Target, small ribosomal subunit protein uS8c from Spirogyra maxima: MSNDIISNMITSIRNAILSKTKTVDILATTTTRSIAKILLQEGFIDGLRERQENGRRLLLLTLHYERKNKSKITTSLRRISKPGLRVYSNHQEIPKVLGGIGIVILSTSKGIMVDREARHKKIGGEIICYVS

Starting antibody Fv, heavy (HC) and light (LC) chains: VH: EVQLVQSGAEVKKPGASVKVSCKASGYTFTIFVMHWVRQAPGQGLEWIGGIGPANGRTVYRRKFQGRVTMTADTSTSTVYMELSSLRSEDTAVYYCARSLFPEGFEVWGQGTLVTVSS VL: DVQVTQSPSSLSASVGDRVTITCRSSQSLSLFKIIDVLSWYLHKPGKAPQLLIYEASNRASGVPDRFSGSGSGTDFTLTISSLQPEDFATYYCMQELSNPQTFGQGTKVEIK

A model of the two together, with the target as the first chain:
Amino acid sequence: MSNDIISNMITSIRNAILSKTKTVDILATTTTRSIAKILLQEGFIDGLRERQENGRRLLLLTLHYERKNKSKITTSLRRISKPGLRVYSNHQEIPKVLGGIGIVILSTSKGIMVDREARHKKIGGEIICYVS
Amino acid sequence: EVQLVQSGAEVKKPGASVKVSCKASGYTFTIFVMHWVRQAPGQGLEWIGGIGPANGRTVYRRKFQGRVTMTADTSTSTVYMELSSLRSEDTAVYYCARSLFPEGFEVWGQGTLVTVSS
Amino acid sequence: DVQVTQSPSSLSASVGDRVTITCRSSQSLSLFKIIDVLSWYLHKPGKAPQLLIYEASNRASGVPDRFSGSGSGTDFTLTISSLQPEDFATYYCMQELSNPQTFGQGTKVEIK
Repeated sequence: MSNDIISNMITSIRNAILSKTKTVDILATTTTRSIAKILLQEGFIDGLRERQENGRRLLLLTLHYERKNKSKITTSLRRISKPGLRVYSNHQEIPKVLGGIGIVILSTSKGIMVDREARHKKIGGEIICYVS
Repeated sequence: EVQLVQSGAEVKKPGASVKVSCKASGYTFTIFVMHWVRQAPGQGLEWIGGIGPANGRTVYRRKFQGRVTMTADTSTSTVYMELSSLRSEDTAVYYCARSLFPEGFEVWGQGTLVTVSS
Repeated sequence: DVQVTQSPSSLSASVGDRVTITCRSSQSLSLFKIIDVLSWYLHKPGKAPQLLIYEASNRASGVPDRFSGSGSGTDFTLTISSLQPEDFATYYCMQELSNPQTFGQGTKVEIK
């Protein structure tokens, strides 16, 4: 069920990118909040607000686009570890996406963190997704 | 239409610097990483480095570390590559190219010839 | 550094021929053990390179279906099923898995 929450978040962001929607609502959980904060801190989204609507908490992510183009835009957020195929890495084997230009988001015993932080703390974990 | 338009050809003396621009249009600038690749006469393609415009992060090939600087201006959708302490072996056509990892370098600029001669 | 090596360095072919170019990597190119991060490019003098194949086997937008890619891990192949006049060019494979990103030395396809 937690994989469904992450998959839903990734799908919602990708769909928003494909439709050029400026904002996307994501169900707020500890996991989605942590991922969204990383995206904001790393500069992949322009804004992050948390709001309550009808008794549930939502994250409002502000996406950034310069303008529409004539080609299909593929989301840079790609799910890696899935219920049918879990993917783990120790801190020494975490791949660098584009030599470090992109990021890898991991779930570790110390929380959800970016690959740079995981390497620094020498912590491995489950590879949630990458962003590039 | 998606385009990358580079600045014009440059002739430089050894020891000088060159700054090549790459202006993007027709797509969301900050989603794609911008790379720089060069081809010296009679040689293959050589990756120089890349920049993520969303967060300004750069990665450079080791041989260029200390001589190359890449920057991005999101307000003008332009990436710059500056190469300093030029040598004759830096004579090449320099290309910018965008990518959405791991989908390769889908769109390329037209190339900028940089000639370094005494 | 990850080295990628192409074979052959050059070849001569006629229009209509099937052409096969191989690329071998010094290390596996499987990112997270599930994504083969290898791409193929066509390059003609005076023009920018053109992406043909990404993720080992996916054809880029607008690329004719005579171009196909296959392979995984360390061994990859570009196939042109029926060579056309516009296909005479130099072809490069590139690994995008690790820094520095590296190109093969190129394979020149010439008219016989």

All structures and binding changes here come from computed predictions of each variant's interface, not from measurement.

## Trial 1: LC Leu97Arg

LC Leu97 (numbering each chain sequentially) sits in CDR-L3 and grazes target Lys96. With arginine, predicted affinity increases, and the variant becomes the incumbent. Arginine only brushes target Pro95 and Lys96, while LC Asn99 gains packing against target Gly99, so the benefit may be indirect.

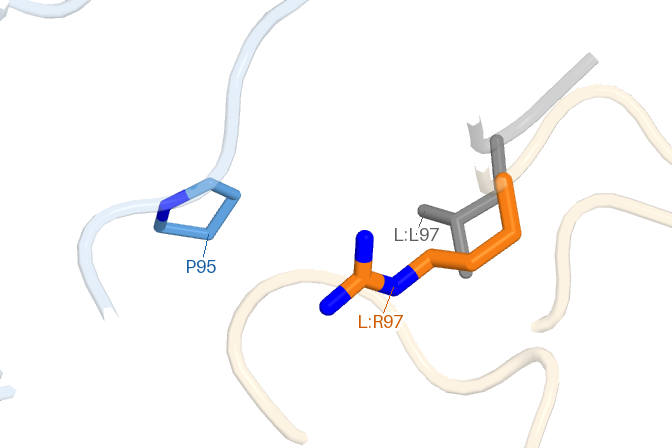
LC Leu97Arg beside target Pro95, with the old side chain gray, the new one orange and the target blue. Here and below, any dashes link polar atoms that lie close in one sampled model; the text follows the consensus of the predictions, so the two can differ.

## Trial 2: HC Ala54Val

In CDR-H2, HC Ala54 lightly contacts target Gly43. Predicted affinity is about the same with valine, and the incumbent stays. The larger side chain reaches target Ile73, apparently too small a gain to matter alone.

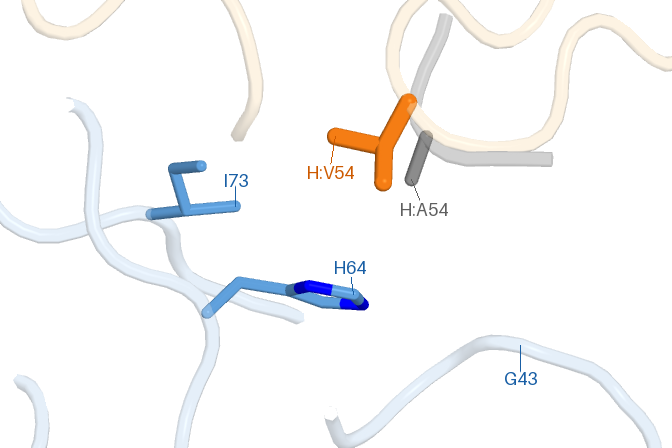
HC Ala54Val with target Gly43, His64 and Ile73.

## Trial 3: HC Thr30Arg, HC Ile31Pro, LC Glu55Tyr

In CDR-H1, HC Thr30 skims target His64 and Glu66, and HC Ile31 rests against target Ile73. LC Glu55, in CDR-L2, forms a salt bridge with target Arg78. The triple mutant is expected to be a weaker binder and is dropped.

Arginine finds no lasting partner, while proline retains target Ile73. Tyrosine replaces the salt bridge with a hydrogen bond, and LC Ile35 loses its packing against target Arg78. A looser hold on that arginine is a plausible cause, though no mutation is isolated.

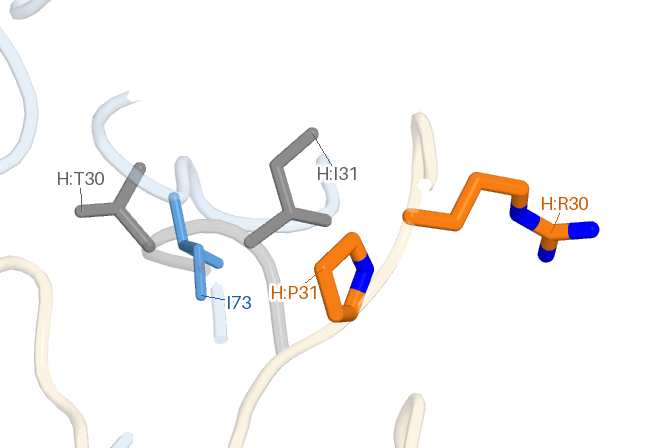
HC Ile31Pro and Thr30Arg near target Ile73, with the old binder superimposed on the new pose.

## Trial 4: HC Val59His

HC Val59, in CDR-H2, lies against target Gly99 and Ile101. Predicted affinity decreases sharply, so the incumbent keeps valine. The complex cannot be modelled reliably, leaving no contacts to explain why histidine fares poorly in this background.

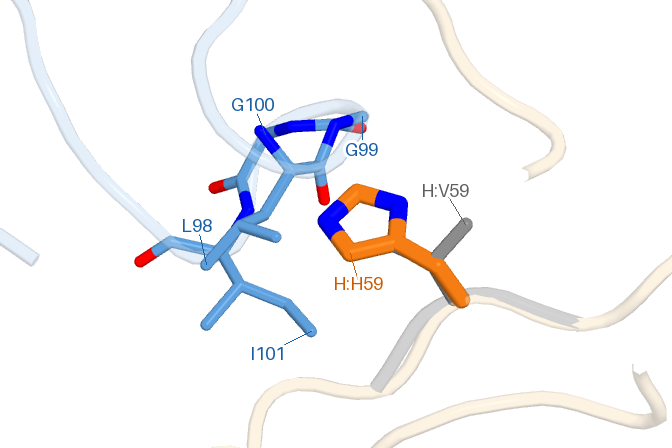
HC Val59His overlaid on the earlier pose, with target Leu98, Gly99, Gly100 and Ile101.

## Trial 5: LC Arg97Tyr

LC Arg97 makes glancing contact with target Pro95 and Lys96. Tyrosine leaves predicted affinity essentially unchanged, and arginine stays. The ring grazes target Lys96, and HC Ile31 picks up target Ile17. Positive charge thus seems unnecessary here; a large side chain with a polar tip may simply suit this edge better than leucine.

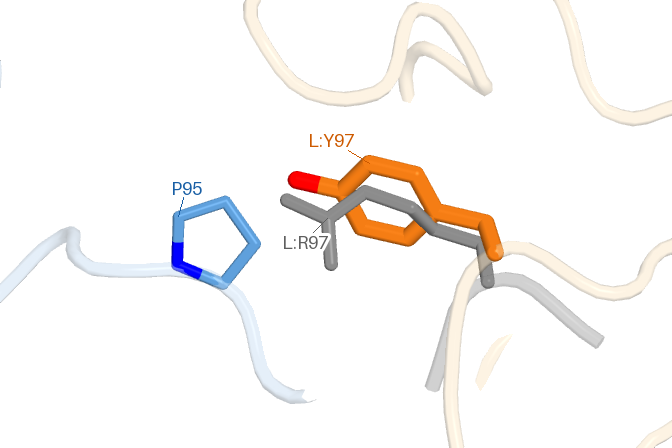
LC Arg97Tyr next to target Pro95.

## Trial 6: HC Ser99Gln

HC Ser99, in CDR-H3, has no consistent contact with the target. The glutamine variant is expected to be a stronger binder and takes over as incumbent. Its longer side chain just reaches target Leu98, which may help, although so light a contact is an incomplete explanation.

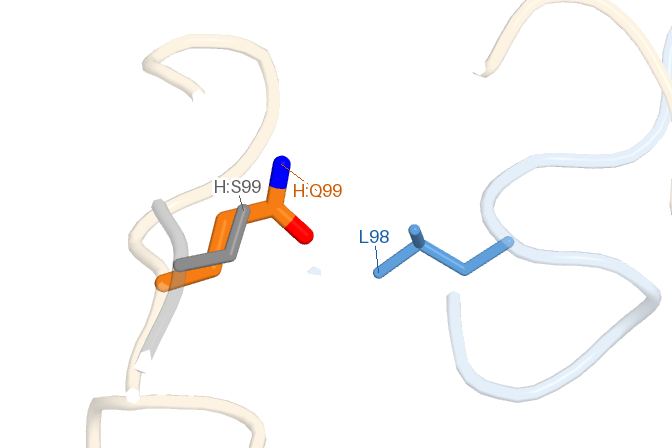
HC Ser99Gln beside target Leu98.

## Trial 7: HC Ile31Tyr, HC Pro102Phe, LC Glu96Gln

HC Ile31 leans on target Ile73. HC Pro102 (CDR-H3) skims target Arg78 and Tyr130, and LC Glu96 (CDR-L3) skims target Leu98. Predicted affinity holds roughly level, so none of the mutations is kept.

The pose shifts. Tyrosine meets target Ile17, Thr75 and Ser76, with a backbone hydrogen bond to the last. Phenylalanine covers target Arg78, Val97 and Tyr130, and glutamine settles against target Leu98. Losses may offset these gains: HC Val33, Leu100 and Phe101 give up packing against target Leu98, Ser76 and Val97, respectively.

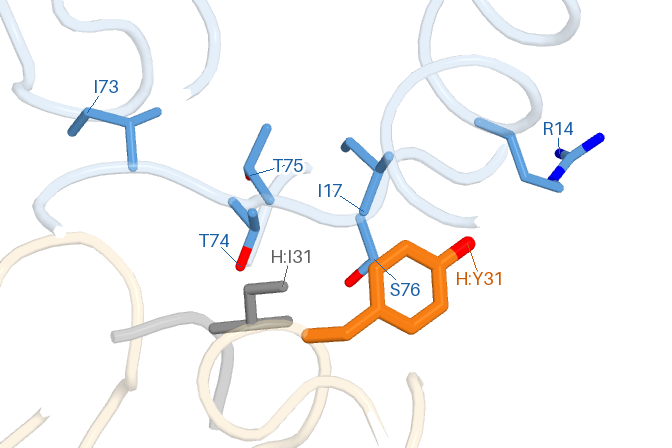
HC Ile31Tyr among target Arg14, Ile17, Ile73, Thr74, Thr75 and Ser76.

## Trial 8: HC Leu100Met

In CDR-H3, HC Leu100 lies along target Thr74, Thr75 and Ser76. The methionine variant is expected to bind about as well, and the incumbent stands. Methionine only brushes target Ser76, and HC Ile31 loses its packing against target Ile73. A new backbone hydrogen bond between HC Phe101 and target Tyr130 may compensate.

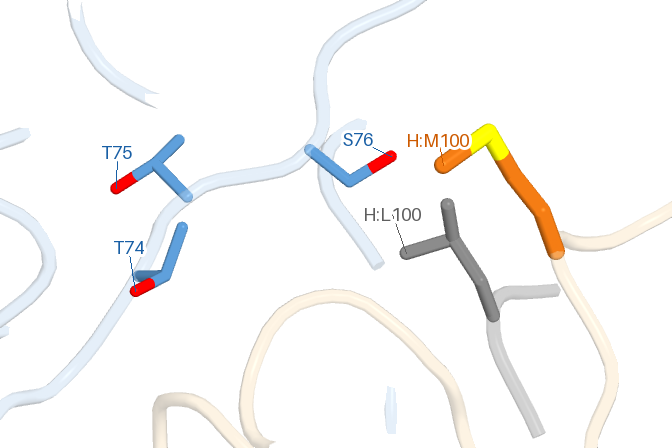
HC Leu100Met with target Thr74, Thr75 and Ser76.

## Trial 9: HC Ile31Ala

This mutation trims the CDR-H1 side chain that rests on target Ile73. Predicted affinity hardly moves, and isoleucine is retained. Alanine lightly contacts target Ile73, Thr74 and Thr75, while HC Phe101 gains a backbone hydrogen bond to target Ser76. Bulk at HC position 31 appears dispensable here.

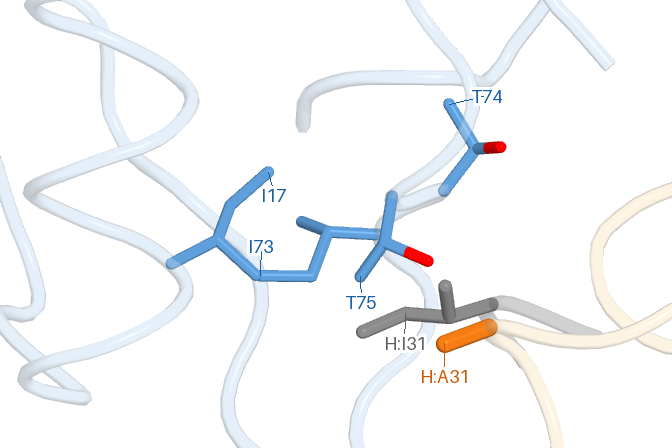
HC Ile31Ala with target Ile17, Ile73, Thr74 and Thr75.

## Trial 10: HC Leu100His, LC Phe32Lys, LC Lys33Leu

HC Leu100 lines target Thr74 through Ser76. In CDR-L1, LC Phe32 nestles among target Ile80, Pro95, Val97, Val104, Ile127 and Tyr130, while LC Lys33 grazes target Tyr88. The variant is expected to be a much weaker binder and is discarded. No dependable pose emerges. Placing a charged lysine in that hydrophobic pocket is the likeliest cause, but the other mutations may contribute.

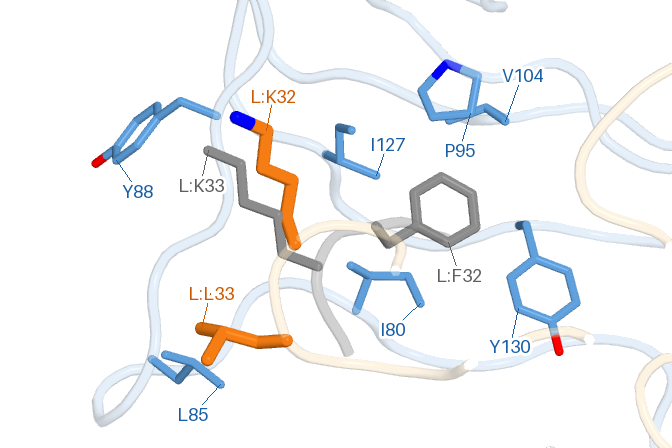
LC Phe32Lys and Lys33Leu overlaid on the earlier pose, with target Ile80, Tyr88, Pro95, Val104, Ile127 and Tyr130.

## Trial 11: LC Gln101Leu

LC Gln101, in CDR-L3, sits just within reach of target Leu98. Predicted affinity decreases with leucine, so glutamine stays. Leucine makes no persistent target contact, and LC Phe32 loses its packing against target Val97. The polar amide may help position the LC loops.

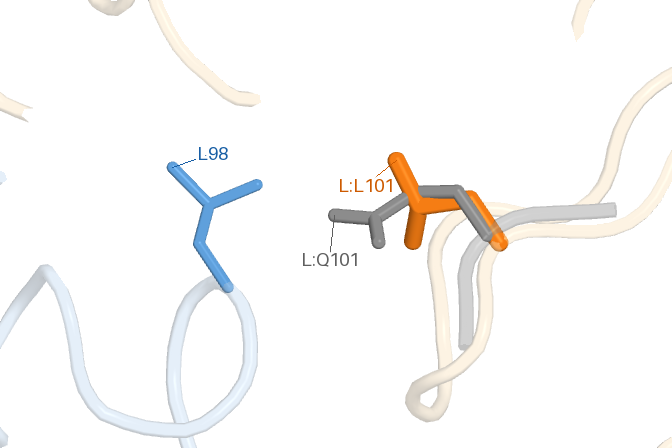
LC Gln101Leu near target Leu98.

## Trial 12: HC Pro102Val, LC Ile35Pro, LC Arg97Ala

HC Pro102 brushes target Arg78 and Tyr130, LC Ile35 (CDR-L1) presses against target Arg78, and LC Arg97 skims target Pro95 and Lys96. Predicted affinity decreases steeply, and the incumbent remains. The binder's placement is too uncertain to read contacts from. Removing one proline and adding another could reshape both loops around target Arg78, but the three effects cannot be separated.

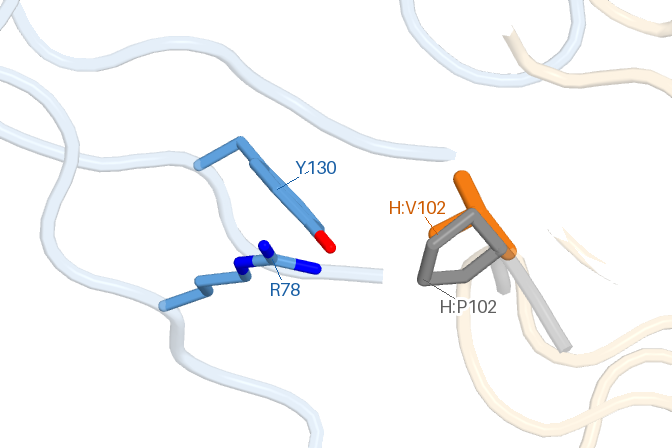
HC Pro102Val overlaid on the earlier pose, with target Arg78 and Tyr130.

## Trial 13: HC Phe101Tyr

The ring of HC Phe101, in CDR-H3, sits against target Val97, Leu98 and Tyr130. Adding a hydroxyl is expected to give a weaker binder, and phenylalanine is kept. Tyrosine holds target Val97 and Leu98 but loses target Tyr130, and LC Phe32 slips off target Val97. This largely nonpolar site probably accommodates the hydroxyl poorly.

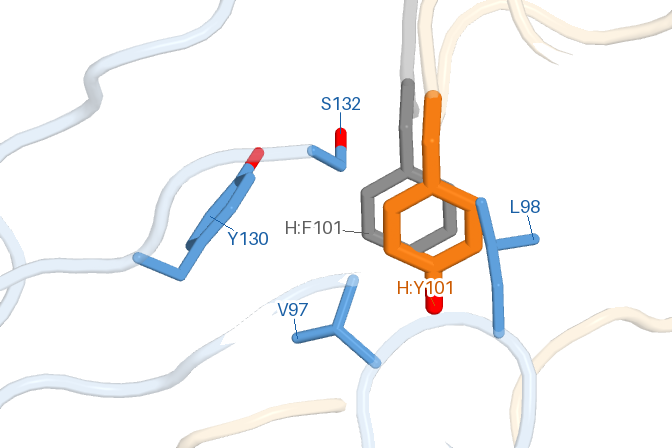
HC Phe101Tyr with target Val97, Leu98, Tyr130 and Ser132.

## Trial 14: HC Ala54Val, HC Val59His, LC Asn99Ala

HC Ala54 grazes target Gly43 and His64. HC Val59 lies against target Gly99 and Ile101, and LC Asn99, in CDR-L3, also meets target Gly99. Predicted affinity increases, and all three mutations enter the incumbent.

Valine packs against target Phe44 and Ile73. Histidine keeps its predecessor's contacts and hydrogen-bonds to the backbone of target Gly99, while alanine only brushes target Leu98 and Gly99. HC Phe29 and Ile31 gain backbone-to-backbone hydrogen bonds with target Lys72, and HC Thr30 meets target Thr74, although HC Val33 loses target Ile101.

Alone, on an earlier incumbent, HC Ala54Val is neutral and HC Val59His sharply lowers predicted affinity. Perhaps shrinking LC Asn99 makes room for histidine beside target Gly99, but no variant isolates this.

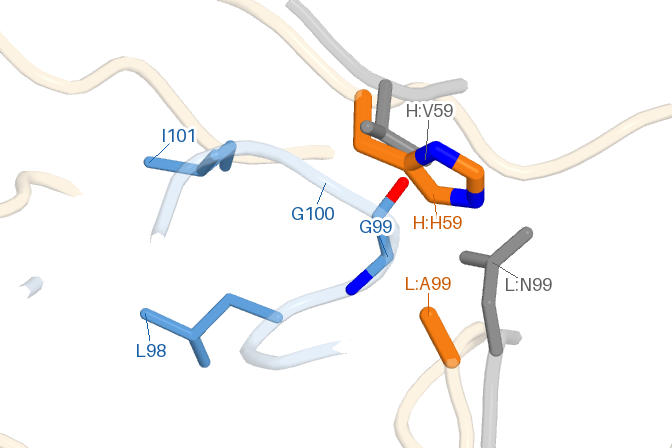
HC Val59His and LC Asn99Ala around target Leu98, Gly99, Gly100 and Ile101.

## Trial 15: HC Ile31Asn

HC Ile31 now pairs its backbone with target Lys72 and Thr74 while resting on target Ile73. With asparagine, predicted affinity decreases, and the mutation is dropped. Asparagine contacts target Ile73 and Thr74 without those hydrogen bonds. HC Phe29 also loses its bond to target Lys72, and HC Thr30 its packing against target Thr74. Since alanine is tolerated in an earlier background, disrupted backbone pairing is a likelier cause than lost hydrophobic bulk.

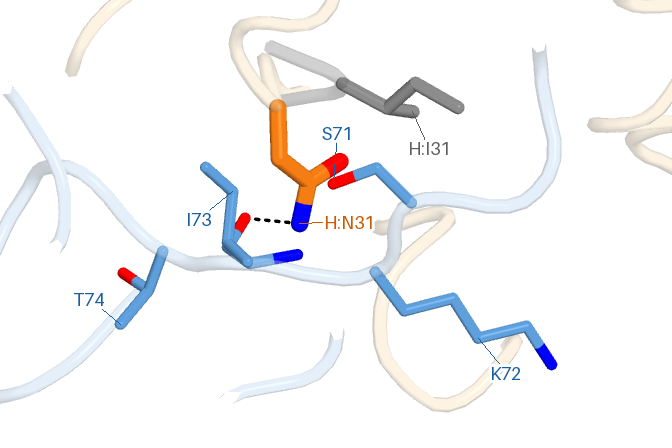
HC Ile31Asn alongside target Ser71, Lys72, Ile73 and Thr74.

## The best design and what the predictions favor

The trial 14 incumbent is best overall and is expected to be a much stronger binder than the start, with a confidently predicted interface. It carries HC Ala54Val, Val59His and Ser99Gln, plus LC Leu97Arg and Asn99Ala.

Final sequence: VH: EVQLVQSGAEVKKPGASVKVSCKASGYTFTIFVMHWVRQAPGQGLEWIGGIGPVNGRTHYRRKFQGRVTMTADTSTSTVYMELSSLRSEDTAVYYCARQLFPEGFEVWGQGTLVTVSS VL: DVQVTQSPSSLSASVGDRVTITCRSSQSLSLFKIIDVLSWYLHKPGKAPQLLIYEASNRASGVPDRFSGSGSGTDFTLTISSLQPEDFATYYCMQERSAPQTFGQGTKVEIK

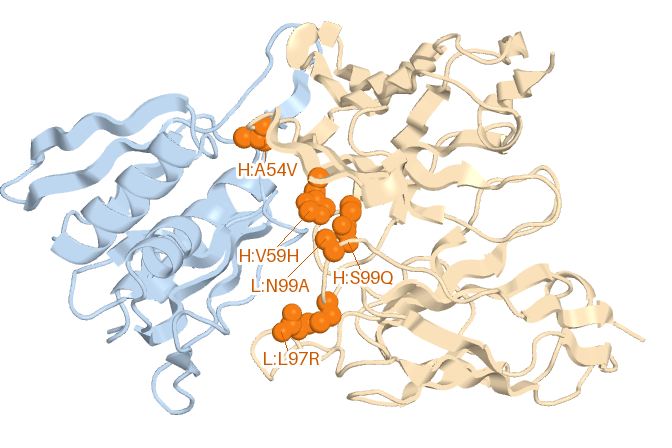
The final complex, with the target pale blue, the binder pale orange and the mutated side chains as orange spheres.

The predictions favor two nonpolar aromatic anchors: LC Phe32 in the pocket around target Ile80, Val104 and Ile127, and HC Phe101 against target Val97, Leu98 and Tyr130. Around them, they favor CDR-H1 backbone pairing with target Lys72 and Thr74, glutamine at HC 99 and LC 101, and arginine or tyrosine at LC 97. Histidine at HC 59 suits target Gly99, but is supported only alongside HC Val54, HC Gln99 and LC Ala99.

They disfavor added polarity at HC 101, asparagine at HC 31 and leucine at LC 101. Less certainly, because the mutations come in groups, they argue against charge at LC 32, proline at LC 35 and giving up the salt bridge between LC Glu55 and target Arg78.